# Mutating a nanobody against ribosome-binding factor A

The target was ribosome-binding factor A from an Acidobacteriota bacterium: MVQFRRERLGDQLRVEIADLIQQAVRDPRVGFVTVTEVRMSPDLKHARVYVSILGDEEQTAESFAALQGSRGFLKSQIGHRLKLRYVPQLRFVLDETLDKSARIESLLKETYGEK

The starting nanobody, numbered sequentially like the target, was: QVQLVESGGGLVQAGGSLRLSCAVSGRTFNIYAAGWFRQAPGKEREFVATIRWNSPAALYADSVKGRFTISRDTAKNMVFLQMNSLKIEDTALYYCAVAVDGNVNELLTPAGYAYWGQGTQVTVSS

This is the structural model for those sequences.
């Protein structure tokens, strides 16, 4: 039951944050951003917001920093839209293919046993 | 119903400039980005530039970076492409397009754009 609520809130936040970035964040440094996933902490007080950013290395870094600076605005808007009593703290994380590959490799190590 | 109409193409000498315009009409309330693509004879349609609708953030193909500038006027629903230092290789049919959702992973390809104009011809002579 807690895992089911956690997943539903994560999915709901992904949609709302994506819409807010698209329609409400006006900072020109926040360039081309897709929210790919939101993972909630077990207590629902923290949200890891995974993002993909289109651009070269410099544009990506600038967009990511500007997005981090928008967390207060995003948190306020999320609280308003979803009527949440406790709005989770947002942490943005760049979503990269190598991170997913490393997770798969880690799971294989756990499965086959490692001292 | 969304309609896009390009204008401003023509014949220009290498080193010259042109400014393309694209009028967007119809229901355009949820434009995410507007872009320009081009297609030379016998080639696939290729990305030129794209700009966020609600901010001035823009991306360019490497082949046009520093020479072309995309802009838009959201009040007039217009998209522009200022083309400077034109080369013979820039000769193509230029298309305006709009993306209505924020899947940024497709914005450098035609698949990311829901609505298209008919194109305006740009011909660069030596």
């Amino acid at each position: 039951m807690v895992q089911f609520r956690r997943e539903r809130l994560g999915d709901q936040l992904r949609v709302e944050i994506a819409d807010l970035i698209q329609q409400a964040v006006r900072d020109p440094r926040v360039g081309f951003v897709t929210v790919t996933e939101v993972r909630m902490s077990p207590d629902l007080k923290h949200a890891r917001v995974y993002v993909s950013i289109l651009g070269d290395e410099e544009q990506t870094a600038e967009s990511f920093a500007a997005l981090q600076g928008s967390r207060g605005f995003l948190k306020s808007q999320i609280g308003h839209r979803l009527k949440l009593r406790y709005v989770p703290q947002l942490r943005f994380v760049l979503d990269e293919t190598l991170d997913k590959s490393a997770r798969i490799e880690s799971l294989l190590k756990e499965t086959y046993g490692e001292k | 119903q969304v309609q896009l109409v390009e204008s401003g193409g023509g014949l220009v000498q290498a080193g010259g400039s042109l400014r393309l315009s694209c009028a967007v009409s119809g229901r355009t309330f949820n434009i995410y980005a507007a872009g320009w693509f081009r297609q030379a004879p016998g080639k696939e349609r290729e990305f030129v530039a794209t700009i966020r609708w609600n901010s001035p953030a823009a991306l360019y193909a490497d082949s046009v970076k520093g020479r072309f500038t995309i802009s838009r006027d959201t009040a007039k629903n217009m998209v522009f492409l200022q083309m400077n230092s034109l080369k013979i290789e820039d000769t193509a049919l230029y298309y305006c397009a709009v993306a209505v959702d924020g899947n940024v992973n497709e914005l450098l390809t035609p698949a990311g754009y829901a609505y298209w104009g008919q194109g305006t011809q740009v011909t660069v002579s030596s």

Every structure and binding effect here was computed from a prediction of the interface, not measured.

## V104L and L108V

Per the model, V104L with L108V probably impaired recognition relative to the starting nanobody, which remained the template for further mutations. In the binder's CDR3 loop, Val104 had nestled against target Phe32, Val33 and Leu54, its backbone hydrogen-bonded to Thr34. The longer leucine lost that bond, perhaps through crowding. At 108, valine left target Leu54 for target Leu107.

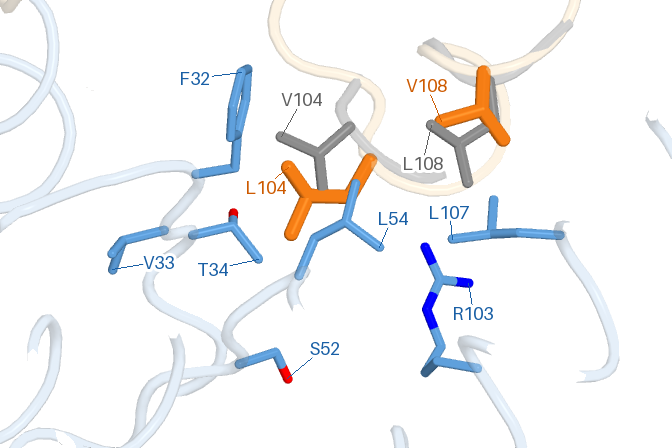
V104L and L108V near target Phe32, Thr34 and Leu54, with old side chains gray, new ones orange and target residues blue. Only one of the repeated predictions is pictured each time, with dashes for its possible hydrogen bonds; the text counts only contacts that most of the models share.

## P56G and N105K

The variant carrying P56G and N105K roughly matched the template in predicted binding and was not kept. Glycine gave up the CDR2 proline's contact with target Pro28, and lysine found no stable partner where Asn105 had grazed target Ser52. New hydrogen bonds from binder Asn30 and Arg52 may have compensated.

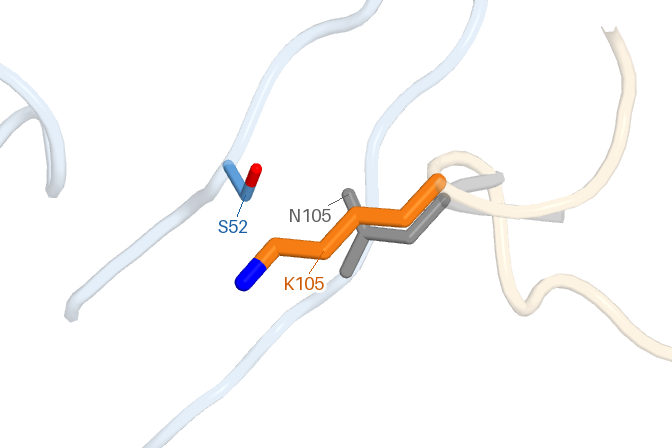
N105K beside target Ser52.

## Y32K and R52Y

The prediction placed Y32K with R52Y far below the template. Binder Tyr32, in CDR1, had rested on target Gln22, while Arg52, in CDR2, had hydrogen-bonded to the target backbone at Gln22 and Gly31. Losing the ring or those bonds could have mattered, but the variant could not be positioned reliably.

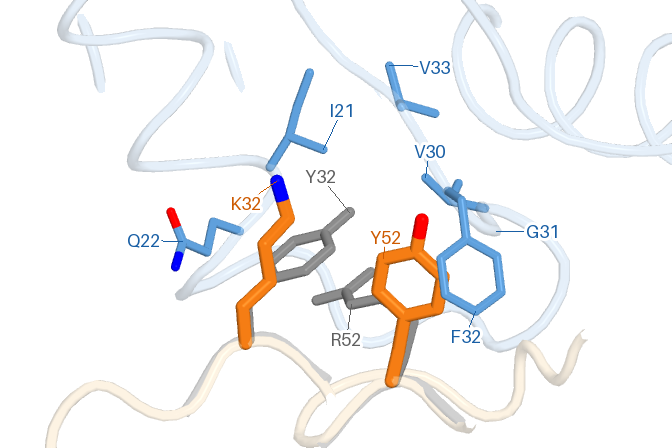
Y32K and R52Y around target Gln22, Gly31 and Phe32.

## Y32F, A57G and N105K

The predicted outcome for Y32F, A57G and N105K was a loss of affinity. Binder Phe32 still met target Gln22, and Lys105 gained a salt bridge to target Asp99. However, the nanobody shifted, and its Arg52 and Asn54 lost their hydrogen bonds to the Gln22 backbone, possibly outweighing the new charge pair.

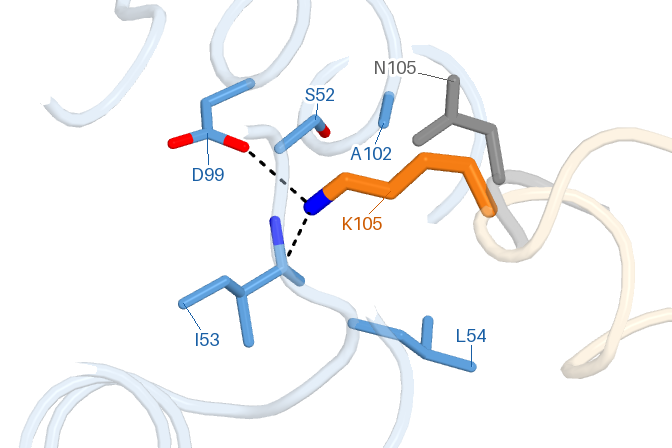
N105K with target Ser52, Ile53 and Asp99.

## T50R, S55L and L108G

According to the model, T50R, S55L and L108G probably impaired recognition severely. No credible complex emerged. Binder Thr50 had lain against target Phe32, Leu108 against target Leu54, and Ser55 near target Pro28. A long, charged arginine plausibly suited that hydrophobic surface poorly, while glycine had no side chain to cover Leu54.

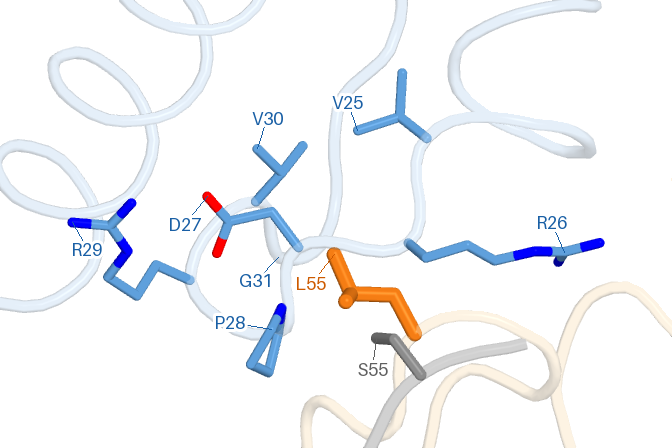
S55L beside target Arg26, Pro28 and Val30.

## R52N and V104P

With R52N and V104P, the nanobody fell far short of the template in predicted binding. Its placement was uncertain, whereas both original residues had contacted target Phe32. Proline lacks a backbone NH and restricts loop shape, so it may have disrupted the hydrogen bond between binder position 104 and target Thr34.

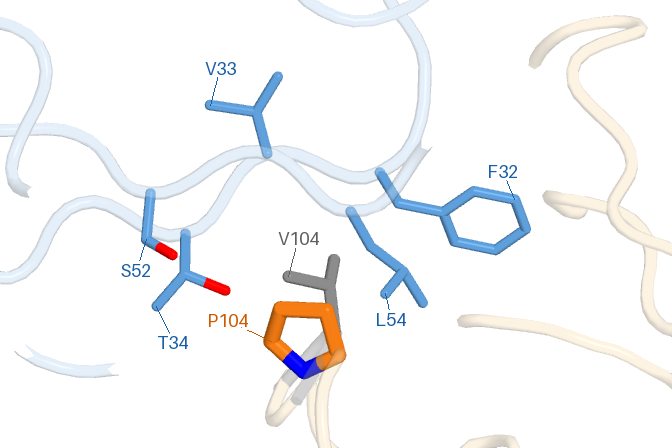
V104P near target Phe32, Val33 and Thr34.

## R52N, N54R and V104P

Modelling ranked R52N, N54R and V104P far below the template, again without a dependable structure. Binder Asn54 had bonded to the target's Gln22 backbone and leaned on its Arg26. An arginine there might have repelled Arg26, though the other two mutations had already fared badly without it.

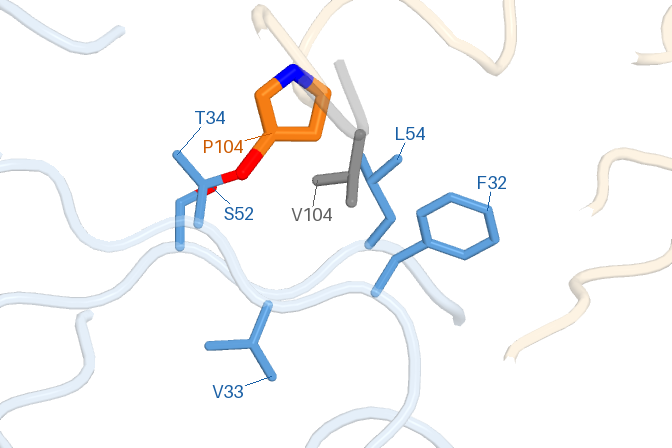
V104P with target Thr34, Ser52 and Leu54.

## Y32F and R52N

For Y32F with R52N, the prediction was a gain of affinity, and this variant became the template. Binder Phe32 preserved the ring contact with target Gln22. Asn52 dropped arginine's bond to the Gln22 backbone but still bonded to target Gly31 and lay against target Phe32. Binder Leu107 also reached target Leu54.

The compact asparagine may have allowed a closer fit, although neither mutation was tested alone. The result also cast suspicion on V104P in the earlier R52N variants.

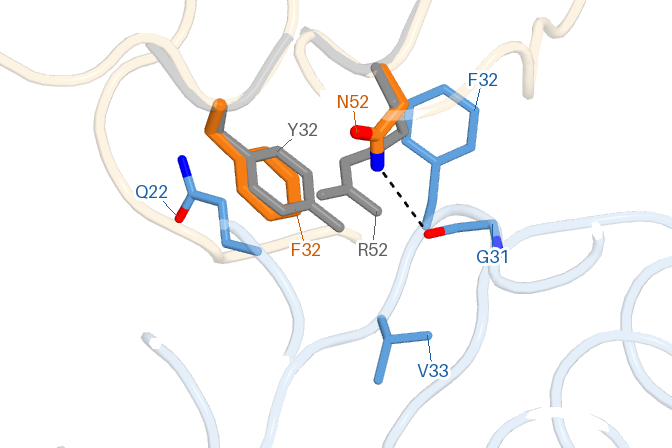
Y32F and R52N beside target Gln22, Gly31 and Phe32.

## N54D and L108R

Per the model, N54D with L108R probably damaged recognition badly, and no reliable binding mode was found. Aspartate could not donate the side-chain hydrogen bond that Asn54 had offered the target's Gln22 backbone. Arginine introduced a charge where Leu108 had covered target Leu54. Either could have been responsible.

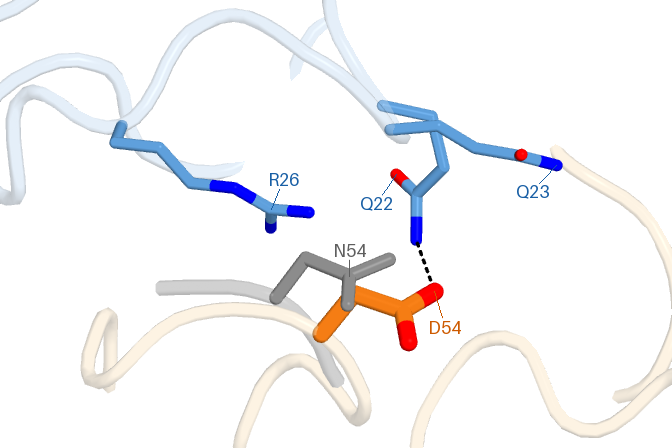
N54D near target Gln22, Gln23 and Arg26.

## N54Y and L59K

The variant bearing N54Y and L59K greatly underperformed the template in computed binding. Tyr54 rested on target Gln22 and Gln23 but lacked asparagine's hydrogen bonds. Binder Leu59 had packed against target Phe32 and Leu54, whereas lysine only skimmed that area, suggesting that the patch needed a hydrophobic partner.

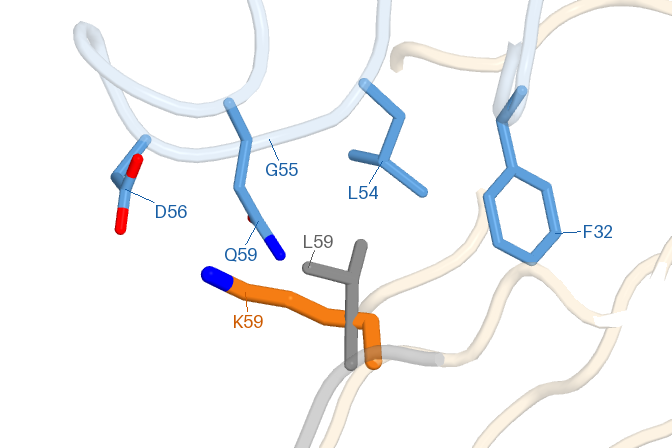
L59K with target Phe32, Leu54 and Asp56.

## F32Y and G102P

The prediction put F32Y with G102P below the template. The restored tyrosine kept its contact with target Gln22, reached target Phe32 and added a hydrogen bond to the Val33 backbone. Binder Pro102 retained glycine's backbone bond to target Thr34. These contacts did not explain the decline.

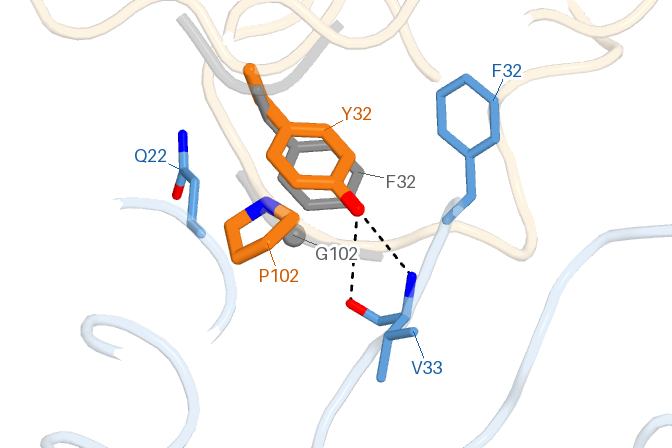
F32Y and G102P, shown with target Gln22, Phe32 and Val33.

## N54G, P56G and A58T

The expected result of N54G, P56G and A58T was higher affinity, and all three were carried forward. Gly54 surrendered hydrogen bonds to target Gln22 and Arg26, Gly56 left target Pro28, and Thr58 stayed as peripheral as the alanine had been.

The gains appeared elsewhere: binder Asn52 and the backbone of binder Phe32 bonded to target Gln22, and Ala57 settled onto target Pro28, although binder Ser55 and Val104 lost contacts. A more flexible CDR2 may have let neighbouring residues seat better.

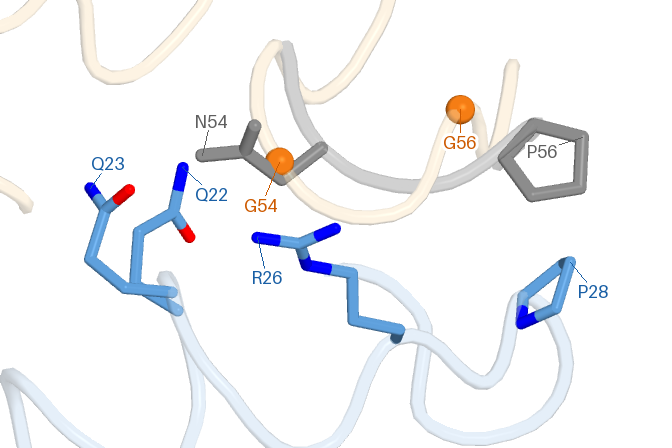
N54G and P56G near target Gln22, Arg26 and Pro28.

## N52Q, L59K and V104W

The model indicated that N52Q, L59K and V104W probably weakened recognition sharply, and it gave no trustworthy arrangement. All three original residues had surrounded target Phe32. A longer amide, a charge and a bulky ring could each have disturbed that snug fit.

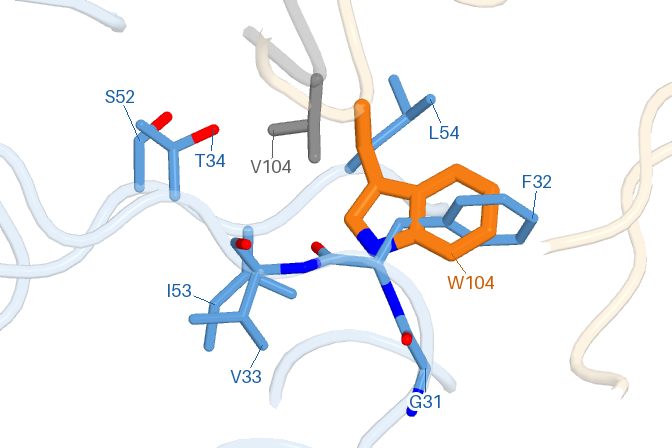
V104W among target Phe32, Val33, Thr34 and Leu54.

## A33V, N52D and L107P

Carrying A33V, N52D and L107P, the nanobody trailed far behind the template in predicted binding and had no convincing placement. Binder Ala33 had only brushed target Phe32. Aspartate could not replace Asn52 as a donor to the target's Gly31 backbone, and proline may have distorted CDR3 where Leu107 had covered target Phe32 and Leu54.

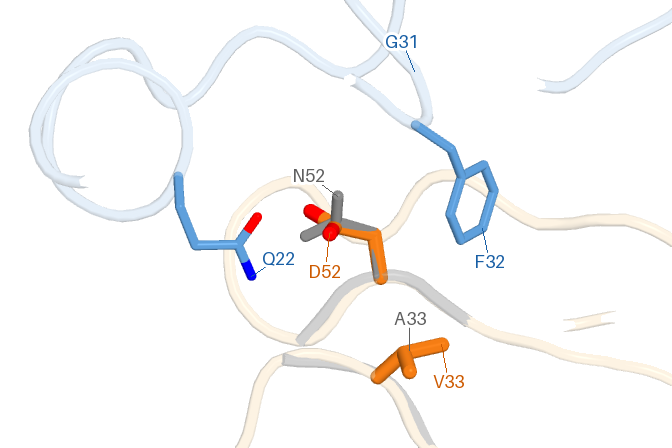
A33V and N52D beside target Gln22, Gly31 and Phe32.

## F32M and S55V

Modelling placed F32M with S55V about level with the template, which was retained. Met32 kept the backbone bond to target Gln22 but lost the ring's packing. Val55 sat more fully against target Asp27 and Pro28 than serine had, perhaps offsetting this and the contacts lost by binder Ala57, Gly102 and Leu107.

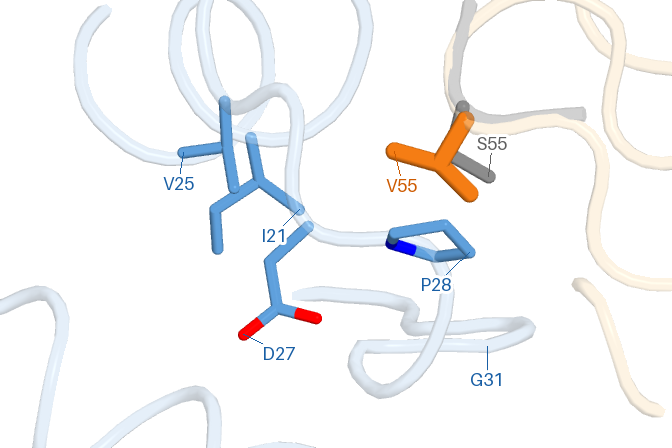
S55V near target Asp27 and Pro28.

## G54A and L107M

The computed outcome for G54A with L107M was a large loss of affinity. Ala54 made only glancing contacts, and Met107 held target Leu54 but let go of target Phe32. The nanobody moved, and its Phe32 and Asn52 lost their hydrogen bonds to target Gln22. Two modest substitutions had apparently been enough to unsettle the fit.

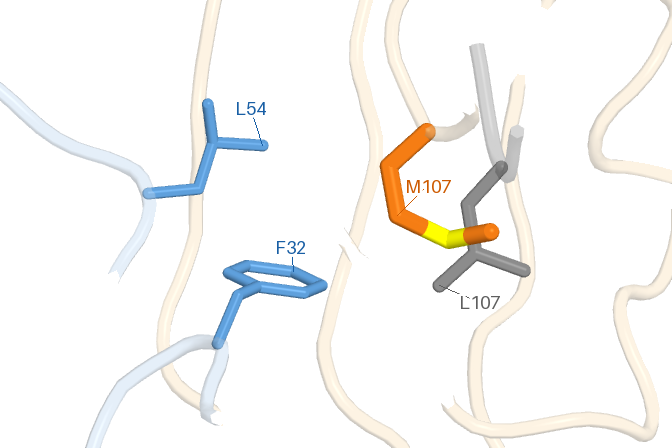
L107M beside target Phe32 and Leu54.

## N105K and E106K

Per the model, N105K with E106K probably enhanced recognition, and both joined the template. Asn105 had bonded to target Ser52 and touched target Leu98. Lysine instead bonded to the target's Ile53 backbone and formed a salt bridge with Asp99, on a helix. Binder position 106 had no lasting contact before or after.

The charge pair plausibly helped, but context mattered: N105K had also appeared in a level variant without the bridge and a poorer one with it.

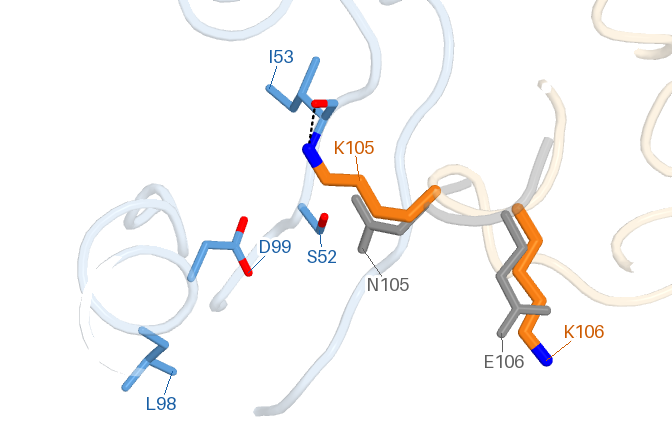
N105K and E106K with target Ser52, Ile53 and Asp99.

## F32V, S55E and L108I

The variant with F32V, S55E and L108I was predicted to bind far less well than the template. Glu55 gained a hydrogen bond to the target's Gly31 backbone, and Ile108 still met target Leu54. Yet binder positions 32 and 52 lost their bonds to target Gln22, Ala57 left target Pro28, and Leu59 left target Phe32. Those losses likely outweighed the local gain.

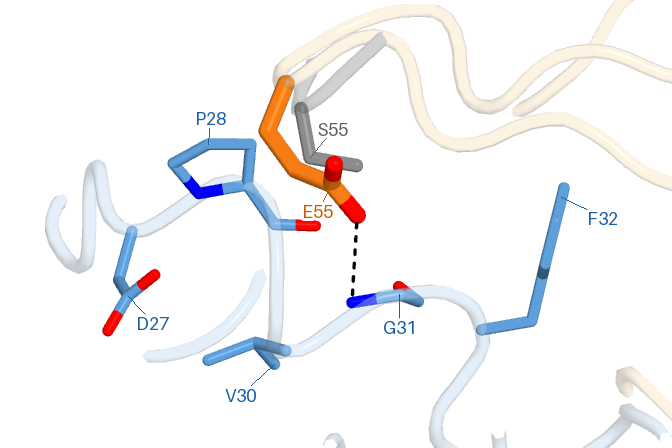
S55E near target Pro28 and Gly31.

## What this target wants from a binder

The best design carried Y32F, R52N, N54G, P56G, A58T, N105K and E106K. Its interface was confidently modelled, and its predicted binding was far better than that of the starting nanobody.

Its sequence was: QVQLVESGGGLVQAGGSLRLSCAVSGRTFNIFAAGWFRQAPGKEREFVATINWGSGATLYADSVKGRFTISRDTAKNMVFLQMNSLKIEDTALYYCAVAVDGNVKKLLTPAGYAYWGQGTQVTVSS

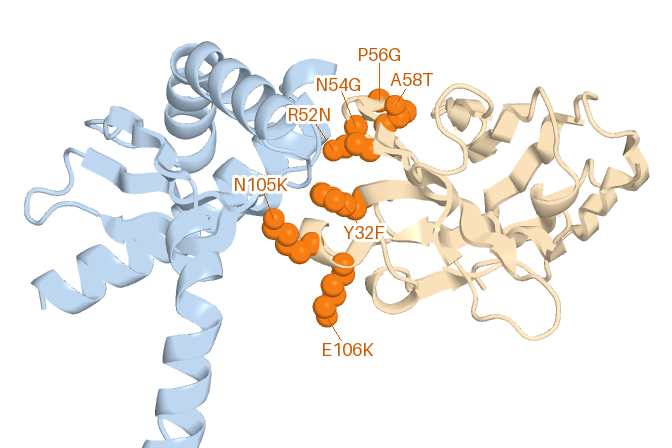
The whole complex, with the target pale blue, the binder pale orange and side chains that differ from the start as orange spheres.

The predictions favored a largely hydrophobic cover over target Phe32 and Leu54, supplied by binder Thr50, Ala57, Leu59, Val104, Leu107 and Leu108. Polar contacts framed it: a compact Asn52 bonded to target Gln22 and Gly31, the backbones of binder Gly102 and Val104 held target Thr34, and a positively charged Lys105 reached target Asp99. Binder Phe32 rested on Gln22, though methionine was tolerated alongside S55V, and glycines at 54 and 56 suited CDR2 in combination with Thr58.

The predictions disfavored variants that put charges into the hydrophobic cover, prolines into CDR3, larger side chains at binder position 104, or aspartate at 52 or 54. Because the mutations always came in groups, these preferences are inferences about combinations, in which a new contact often failed to pay off when established ones were lost.